The target is RecQ mediated genome instability 2 from Cottales.

Target sequence: MDDAVRKRPPPVKVMSGQLRAAESRDAVDSGDGWALRLAGGRSLRVSLVWMQGTVLEVQPERNTVTLLDETGTFAVLGVNNIPRGKPCLAQGKYVMVMGVVMAVSPEPVIRAVKMADLSELAGLHRRMWKLEVEDLQQVLA

Starting minibinder sequence: MSQLEIFLEKMREWLKKKGFSPEEIEELVEYYRRELGDIDDEVLKAFSGLSFAANYLYFYLFF

The predicted pose of the binder on its target:
């Protein structure tokens, strides 16, 4: 297979707790970005991610929303700058975000590229999400 | 069979394997039939060989 025609790596599905536990590649191999530690001693480099969470707080003046998934909270920056617009963000909404990891501790920080409202079937989407993350990461690593 | 229906059958199989009830599966399948109904078959066909978990149709849904 010719790697020259491959697209950029697709976003990695992650949980916030995995980001909080990630290691800086600068500390490990003098690279940029972070690496997740996976089961079985495997490692996965992350930069562009998919995440889901319930909106806990909207700070429109700071261009920021705080989300909660099953493993903790994370901040999403730049929500007003999404080119096609963002969903209506309000406390209690369940959303999906694609974004670039900006920081992992003390709280993960993601710069938003795209967001979508998944509130209609939030409970079912929440149950699916952890399973999707687990299955995808098994394939990637 | 359409590319959408092929995707939805993969979703049903995955959800059943993960222990979702038939009612829950039907709700999710109908949600995604509605949300993906306007996506061109050629786009959907690009994902036809992927497992459900590796499927990035969210990427096209939220452009």
């Amino acid at each position: 297979m010719d790697d020259a025609v491959r697209k950029r790596p697709p976003p990695v599905k992650v949980m916030s707790g995995q980001l909080r536990a990630a290691e800086s590649r600068d500390a490990v191999d003098s690279g940029d970005g972070w690496a997740l530690r996976l089961a079985g001693g495997r490692s996965l480099r992350v930069s562009l991610v998919w995440m889901q969470g319930t909106v806990l707080e909207v700070q429109p003046e700071r261009n920021t929303v705080t989300l909660l998934d099953e493993t903790g909270t994370f901040a999403v920056l730049g929500v007003n700058n999404i080119p096609r617009g963002k969903p209506c963000l309000a406390q209690g909404k369940y959303v999906m975000v694609m974004g670039v990891v900006m920081a992992v501790s003390p709280e993960p920080v993601i710069r938003a590229v795209k967001m979508a409202d998944l509130s209609e079937l939030a409970g079912l989407h929440r149950r699916m999400w952890k399973l999707e993350v687990e299955d995808l990461q098994q394939v990637l690593a | 069979m359409s590319q959408l229906e092929i995707f939805l059958e993969k979703m049903r199989e995955w959800l059943k394997k993960k222990g979702f009830s038939p009612e829950e599966i039907e709700e999710l399948v109908e949600y995604y039939r509605r949300e993906l109904g306007d996506i061109d078959d050629e786009v959907l066909k690009a994902f036809s060989g992927l497992s459900f978990a590796a499927n990035y149709l969210y990427f096209y849904l939220f452009f």

All the structures and binding effects described here are computed predictions, not experimental measurements.

## Trial 1: F63V

The starting design is our first lead. F63V shrinks its last residue, Phe63, which only grazes the target's Arg84 and Lys114. The predicted verdict is no gain, no loss. Val63 brushes the same residues, so the ring probably contributes little here. The mutation is not kept.

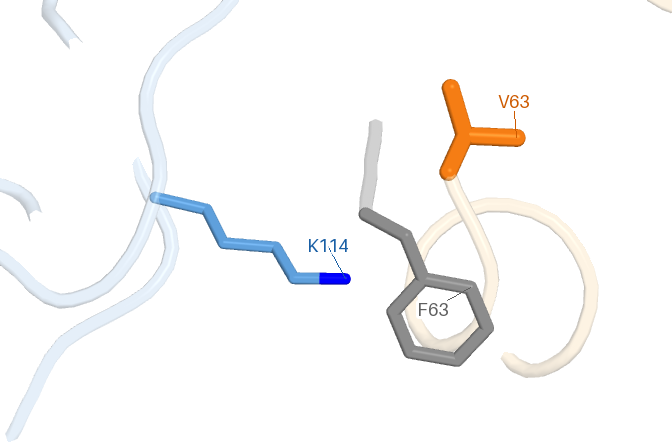
F63V near the target's Lys114, with the old side chain gray, the new one orange and target residues blue. Each close-up shows one of several predicted models, with close polar atoms joined by dashes; a bond that most other predictions lack is treated as absent in the text.

## Trial 2: R34K and A53V

Let's talk about R34K and A53V. Arg34, in binder helix 2, forms a salt bridge with the target's Glu120. Ala53, in helix 4, rests on target Asp135 and hydrogen bonds through its backbone to Lys13. Together, the mutations leave predicted binding about unchanged.

Lys34 loses the salt bridge, while Val53 adds contact with target Glu132 and Leu136. The binder shifts, and its Tyr56 lets go of the target's Pro10 and the Pro11 backbone. Gains and losses may cancel, and neither mutation is kept.

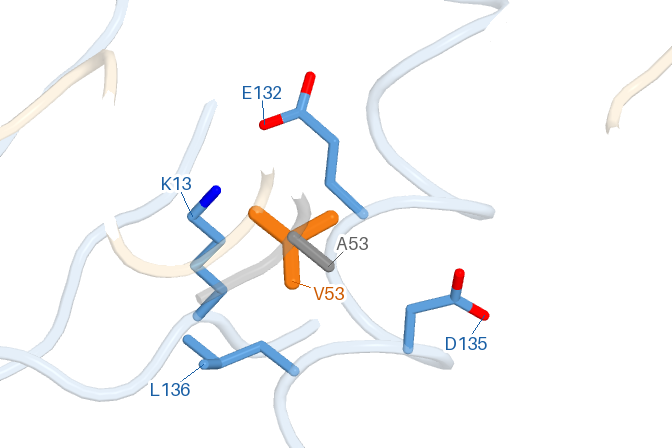
A53V with target residues Lys13, Glu132, Asp135 and Leu136.

## Trial 3: L57S

Leu57, in binder helix 4, has no consistent contact with the target. With L57S, the modelled complex seems just as tightly bound.

The small, polar serine hydrogen bonds to target Lys13 and touches Trp50. The binder moves, bringing its Tyr60 onto target Met96 and Leu118 but pulling Tyr56 off Pro10 and the Pro11 backbone. It looks like an even trade, and the current lead stays.

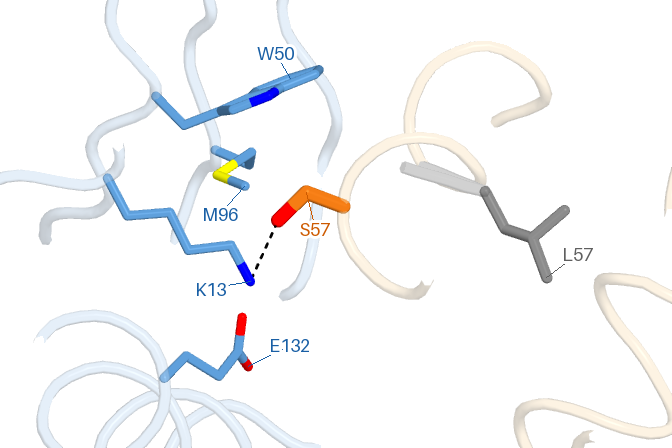
L57S, with the old binder overlaid on the new pose, beside target Lys13, Trp50, Met96 and Glu132.

## Trial 4: A53E

A53E puts an acid in place of the alanine lying against the target's Asp135 and backbone-bonded to Lys13. The predicted effect on binding is essentially nil. Glu53 reaches target Leu136, but it loses the Lys13 bond and sits close to the negative Asp135. Repulsion plausibly offsets the extra packing, and Ala53 stays.

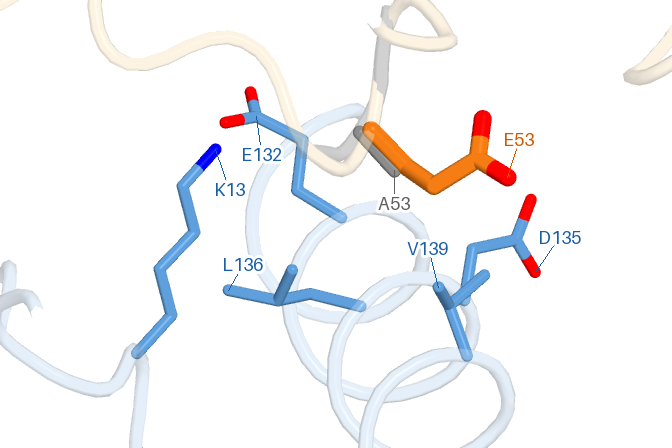
A53E among target residues Lys13, Glu132, Asp135, Leu136 and Val139.

## Trial 5: E27Y and F62Y

Binder Glu27, in helix 2, lies against target Leu124, while Phe62, in helix 4, covers Met96, Lys114 and Ala116. Given E27Y and F62Y, the variant is expected to fall far short of the current lead.

Tyr27 spreads over target Leu121, Leu124 and His125, hydrogen bonding to the histidine, but Tyr62 retains only Lys114. The binder shifts, and its Trp14 and Lys18 lose their polar links to target Asp135. That rearrangement may be the cost, though neither tyrosine can be singled out. Both are dropped.

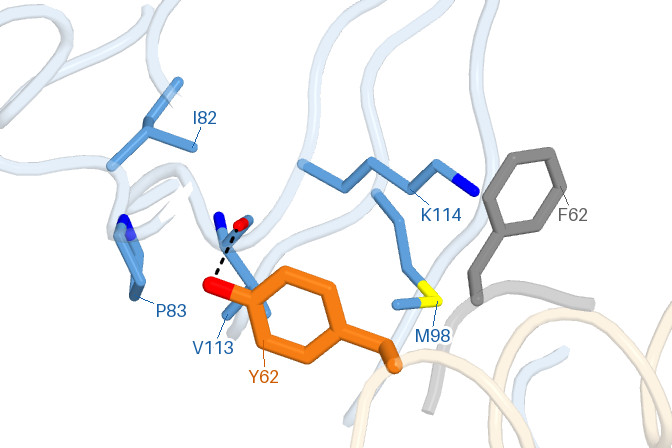
F62Y, with the old binder overlaid on the new pose, near target Ile82, Pro83, Met98, Val113 and Lys114.

## Trial 6: F20I and Y56H

Phe20, in the loop after binder helix 1, nestles against target Leu124, Arg127, Met128 and Leu131. Binder Tyr56 touches Pro10, Pro11 and Trp50 and hydrogen bonds to the Pro11 backbone. Following F20I and Y56H, the complex is predicted to be less stable.

Ile20 has no lasting contact, and His56 keeps only its packing on Pro11. Both replacements seem too short to do the old rings' work, and either could explain the loss. Neither is kept.

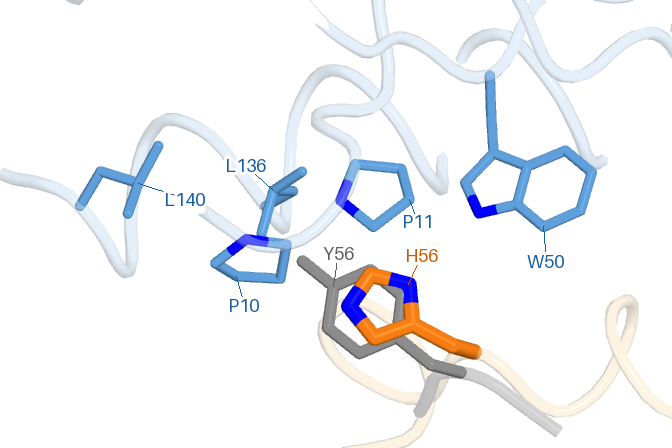
Y56H with target residues Pro10, Pro11, Trp50, Leu136 and Leu140.

## Trial 7: L15R and A53L

Leu15, in binder helix 1, contacts target Met128, and Ala53 sits by Asp135 and Lys13. The L15R/A53L variant is one to drop, with much weaker predicted binding.

Arg15 still reaches Met128, but Leu53 is out of contact, and binder Tyr32 and Phe52 lose His125 and Met128, respectively. A charge beside a greasy methionine could be unwelcome, or leucine could fit poorly at 53. This pairing can't tell us which.

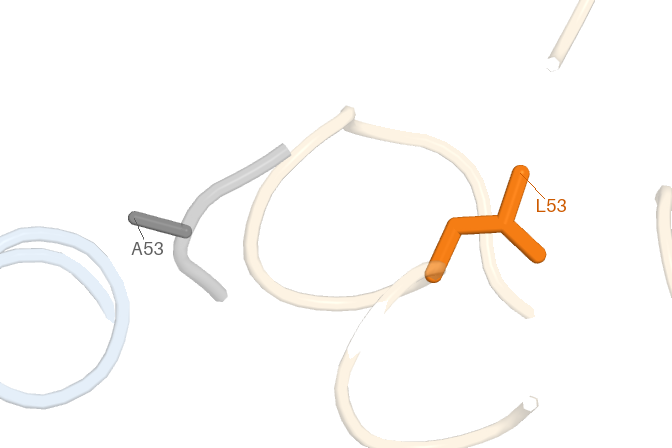
A53L, with the old binder overlaid on the new pose and no target residue close enough to draw.

## Trial 8: L28M

Next is L28M, at a helix 2 leucine that leans on the target's Leu124 and Met128. It doesn't appreciably change predicted binding. The longer, flexible methionine also reaches target Leu121 and His125, but binder Tyr32 loses its hydrogen bond to His125. Either hydrophobic side chain seems to suit the spot, and Leu28 stays.

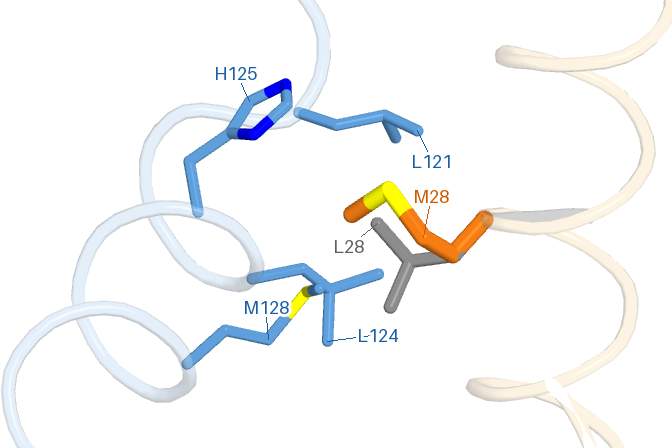
L28M against target residues Leu121, Leu124, His125 and Met128.

## Trial 9: K18G and F62R

Lys18, in binder helix 1, lies along target Leu131 and pairs with Asp135, while Phe62 covers Met96, Lys114 and Ala116. With K18G and F62R, the complex seems about as tightly bound in the model.

Gly18 merely skims Leu131 and Arg62 hardly reaches target Arg84, although the binder's Phe63 backbone gains a hydrogen bond to Arg84. The contacts don't really explain why so much can go at so little cost. The current lead is unchanged.

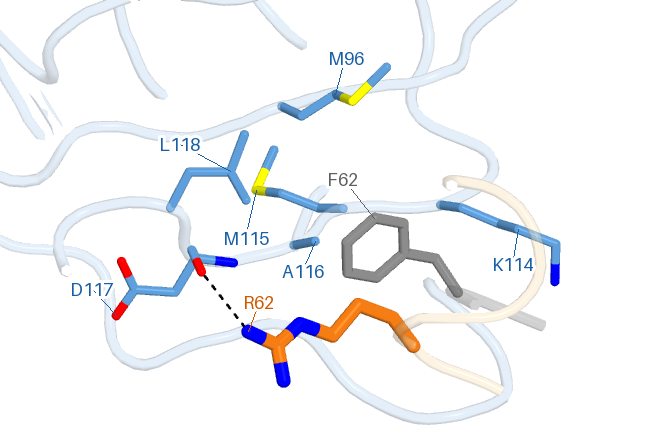
F62R near target residues Met96, Lys114, Met115, Ala116, Asp117 and Leu118.

## Trial 10: Y31N and Y56W

Tyr31, in binder helix 2, spans target Glu120, Leu121 and His125. Tyr56 occupies the patch formed by target Pro10, Pro11 and Trp50. The prediction for Y31N with Y56W is unfavorable.

Asn31 touches only Leu121, and the neighboring Tyr32 loses its hold on His125. Trp56 keeps the prolines but gives up Trp50 and the hydrogen bond the tyrosine made to Pro11. Losses at either site could be responsible, and both tyrosines stay.

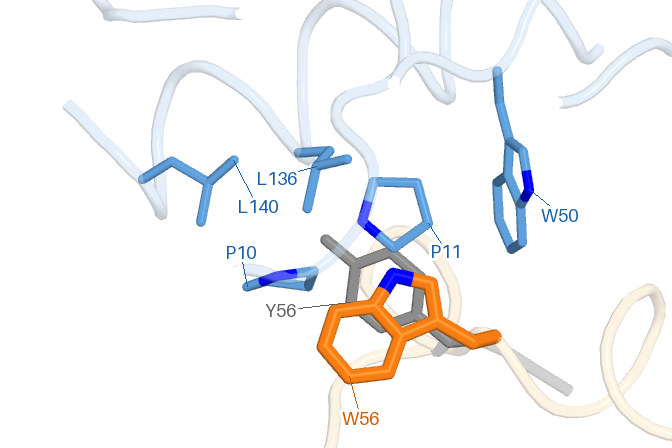
Y56W with target residues Pro10, Pro11, Trp50, Leu136 and Leu140.

## Trial 11: A53V and A54E

These are neighbors in binder helix 4. Ala53 contacts target Asp135 and Lys13, and Ala54 only just reaches Leu136. Given A53V and A54E, the variant is expected to bind better than the current lead.

Val53 keeps the alanine's contacts and adds Leu136, while Glu54 lies against target Val139. Binder Tyr56 loses Trp50 and its bond to Pro11, but fuller coverage of the hydrophobic face of the target helix may outweigh that. A53V brought no net gain alongside R34K, so Glu54 or the combination may matter, though neither is tested alone. Both mutations are carried forward.

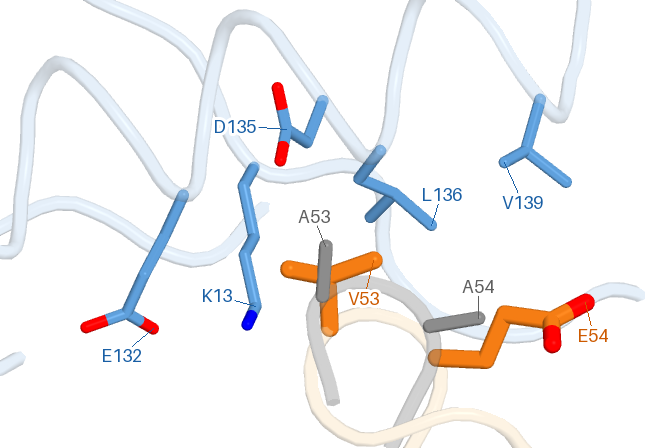
A53V and A54E with target residues Lys13, Glu132, Asp135, Leu136 and Val139.

## Trial 12: L57S

In the new lead, binder Leu57 still has no stable partner on the target. Following L57S, the complex is predicted to be more stable.

Ser57 tucks against target Pro10 and hydrogen bonds to the Pro11 backbone and to Trp50, which its own backbone also engages. The binder resettles, with Val53 reaching target Val139, Glu54 reaching Pro10 and Leu50 reaching Val5, while helices 1 and 2 give up some packing.

A small hydroxyl side chain probably fits where leucine cannot. The same mutation was neutral in trial 3, so its benefit appears to depend on the changes at 53 and 54. Ser57 joins the current lead.

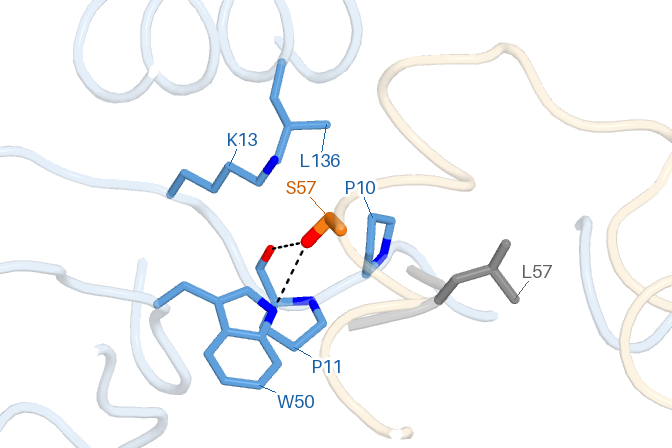
L57S, with the old binder overlaid on the new pose, beside target Pro10, Pro11, Lys13, Trp50 and Leu136.

## Trial 13: Y56H and Y60W

In this pose, binder Tyr56 lies on target Met128 and Glu132, and Tyr60, also in helix 4, lies on Lys13, Trp50 and Met96. Both hydrogen bond to Glu132. The Y56H/Y60W variant is predicted to bind worse, so it is dropped.

His56 bonds to Lys13 and Glu132 but leaves Met128. Trp60 adds target Ala116 and Leu118 but loses Lys13 and the Glu132 bond. The new contacts apparently don't make up for what the tyrosines provided.

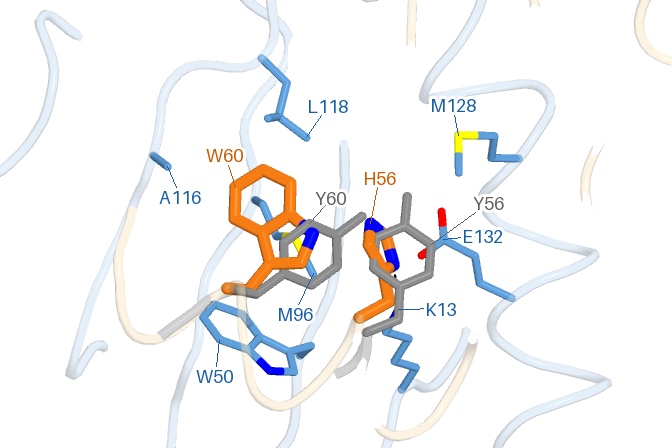
Y60W and Y56H with target Lys13, Trp50, Met96, Ala116, Leu118, Met128 and Glu132.

## Trial 14: E27K and L61M

Now take E27K and L61M. Binder Glu27 at this point only skims target Leu121 and Leu124, while Leu61, in helix 4, sits on Trp50 and Met98. The pair makes no real difference to predicted binding.

Lys27 rests on Leu124, and Met61 keeps the leucine's partners. The charge at 27 seems unimportant, and methionine looks like a fair hydrophobic substitute at 61. Neither is adopted.

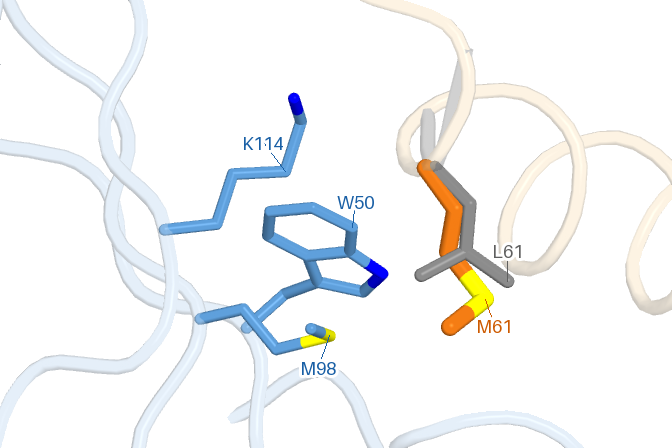
L61M with target residues Trp50, Met98 and Lys114.

## Trial 15: L50A

The binder's Leu50, in the loop before helix 4, touches the target's Val5. With L50A, the computed complex seems no tighter and no looser. Alanine loses that contact, which suggests it is peripheral. The current lead keeps Leu50.

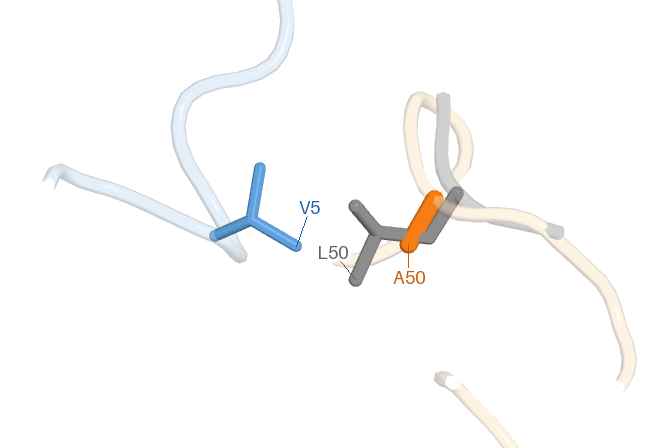
L50A beside the target's Val5.

## Trial 16: Y60W

Here Y60W comes alone, replacing the tyrosine that contacts target Lys13, Trp50 and Met96 and hydrogen bonds to Glu132. Its predicted effect on binding is unfavorable.

Trp60 keeps that packing and adds target Gln52 and Trp129, but the Glu132 bond is gone. Binder Glu54 and Phe63 also slip off Pro10 and Leu118, respectively. The tyrosine's hydroxyl and fit seem to be worth more than a bigger ring, and Y60W could by itself account for the loss in trial 13. Tyr60 stays.

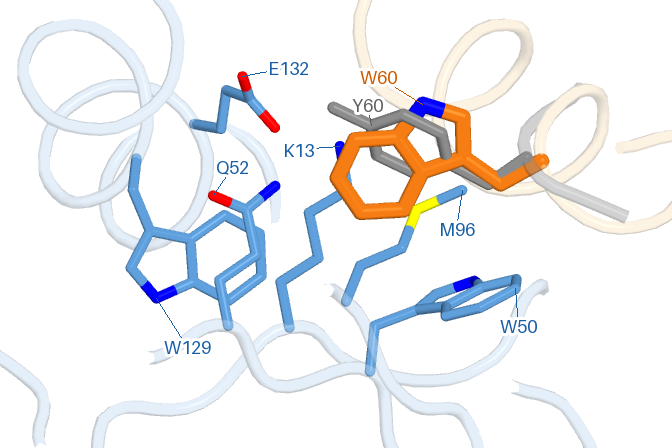
Y60W among target residues Lys13, Trp50, Gln52, Met96, Trp129 and Glu132.

## Trial 17: Y60P

Y60P replaces the same tyrosine, with its Glu132 bond and its packing on target Lys13, Trp50 and Met96. This variant is expected to bind far more weakly than the current lead.

Pro60 retains only Trp50 and Met96, and binder Tyr56 loses its own bond to Glu132 as well. Like tryptophan, proline lacks the hydroxyl. It also has no backbone NH and may distort helix 4, which would explain the larger penalty. It is not kept.

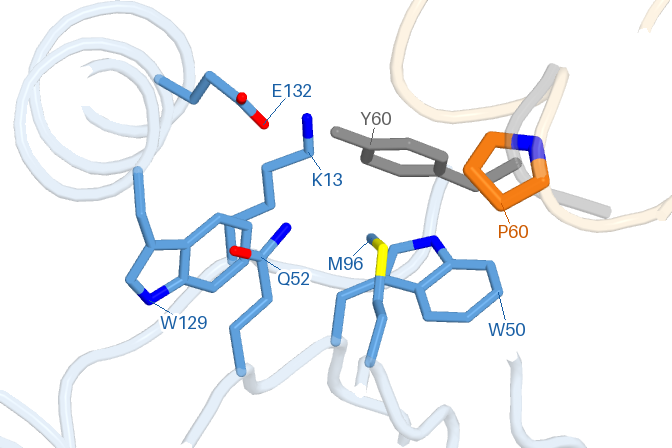
Y60P among target residues Lys13, Trp50, Gln52, Met96, Trp129 and Glu132.

## Trial 18: E24Q and Y31N

In binder helix 2, Glu24 touches target Leu124 and forms a salt bridge with Arg127, while Tyr31 covers Glu120, Leu121 and His125. Following E24Q and Y31N, the modelled complex is much less stable.

Gln24 keeps Leu124 but swaps the salt bridge for a hydrogen bond, and Asn31 holds only Leu121. Farther away, binder Ser57 loses a hydrogen bond to Trp50. Y31N also featured in the weaker variant of trial 10, which points to the ring without isolating it. Both mutations are dropped.

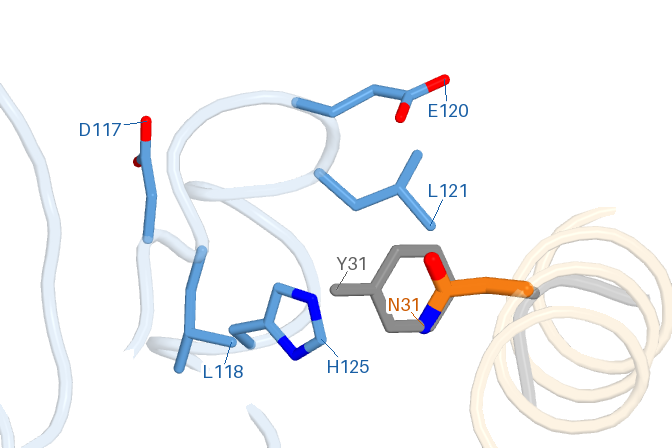
Y31N with target residues Asp117, Leu118, Glu120, Leu121 and His125.

## The final design

The best design is the one from trial 12. It carries A53V, A54E and L57S and is predicted to bind far better than the starting design.

Final sequence: MSQLEIFLEKMREWLKKKGFSPEEIEELVEYYRRELGDIDDEVLKAFSGLSFVENYSYFYLFF

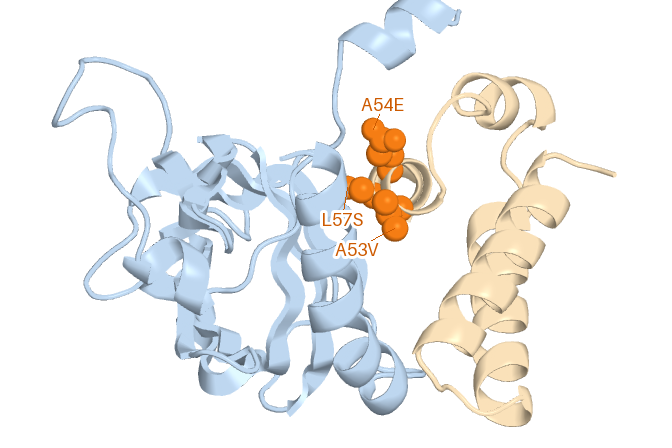
The final complex, with the target pale blue, the binder pale orange and the changed side chains as orange spheres.

The predictions favor a binder that covers the target's helical stretch from Leu124 to Val139 while reaching the Pro10–Pro11 loop and Trp50. In binder helix 4, that means a compact hydrophobic Val53 against Leu136 and Val139, together with Glu54 along Pro10 and Val139. With those in place, a small hydrogen-bonding Ser57 suits the space by Pro11 and Trp50. Position 60 has the most direct evidence for keeping a residue, a tyrosine that both packs and bonds to Glu132. Tyr56 shares that partner, and position 61 takes leucine or methionine.

Elsewhere, the models keep binder Trp14, Leu15, Phe20 and Leu28 on the hydrophobic patch around target Leu124, Met128 and Leu131. They also favor aromatic Tyr31 by His125 and acidic Glu24 opposite Arg127, although support for Leu15, Phe20, Glu24 and Tyr31 comes from paired mutations, and Trp14 is never varied. Binder position 50 looks tolerant, as does 63 in the starting pose.

The predictions argue against tryptophan or proline at 60, and more tentatively against shrinking the rings at 20, 31 and 56. Extra bulk alone is no reliable gain on this target, and a substitution that does nothing in one background can be worth retrying once its neighbors change.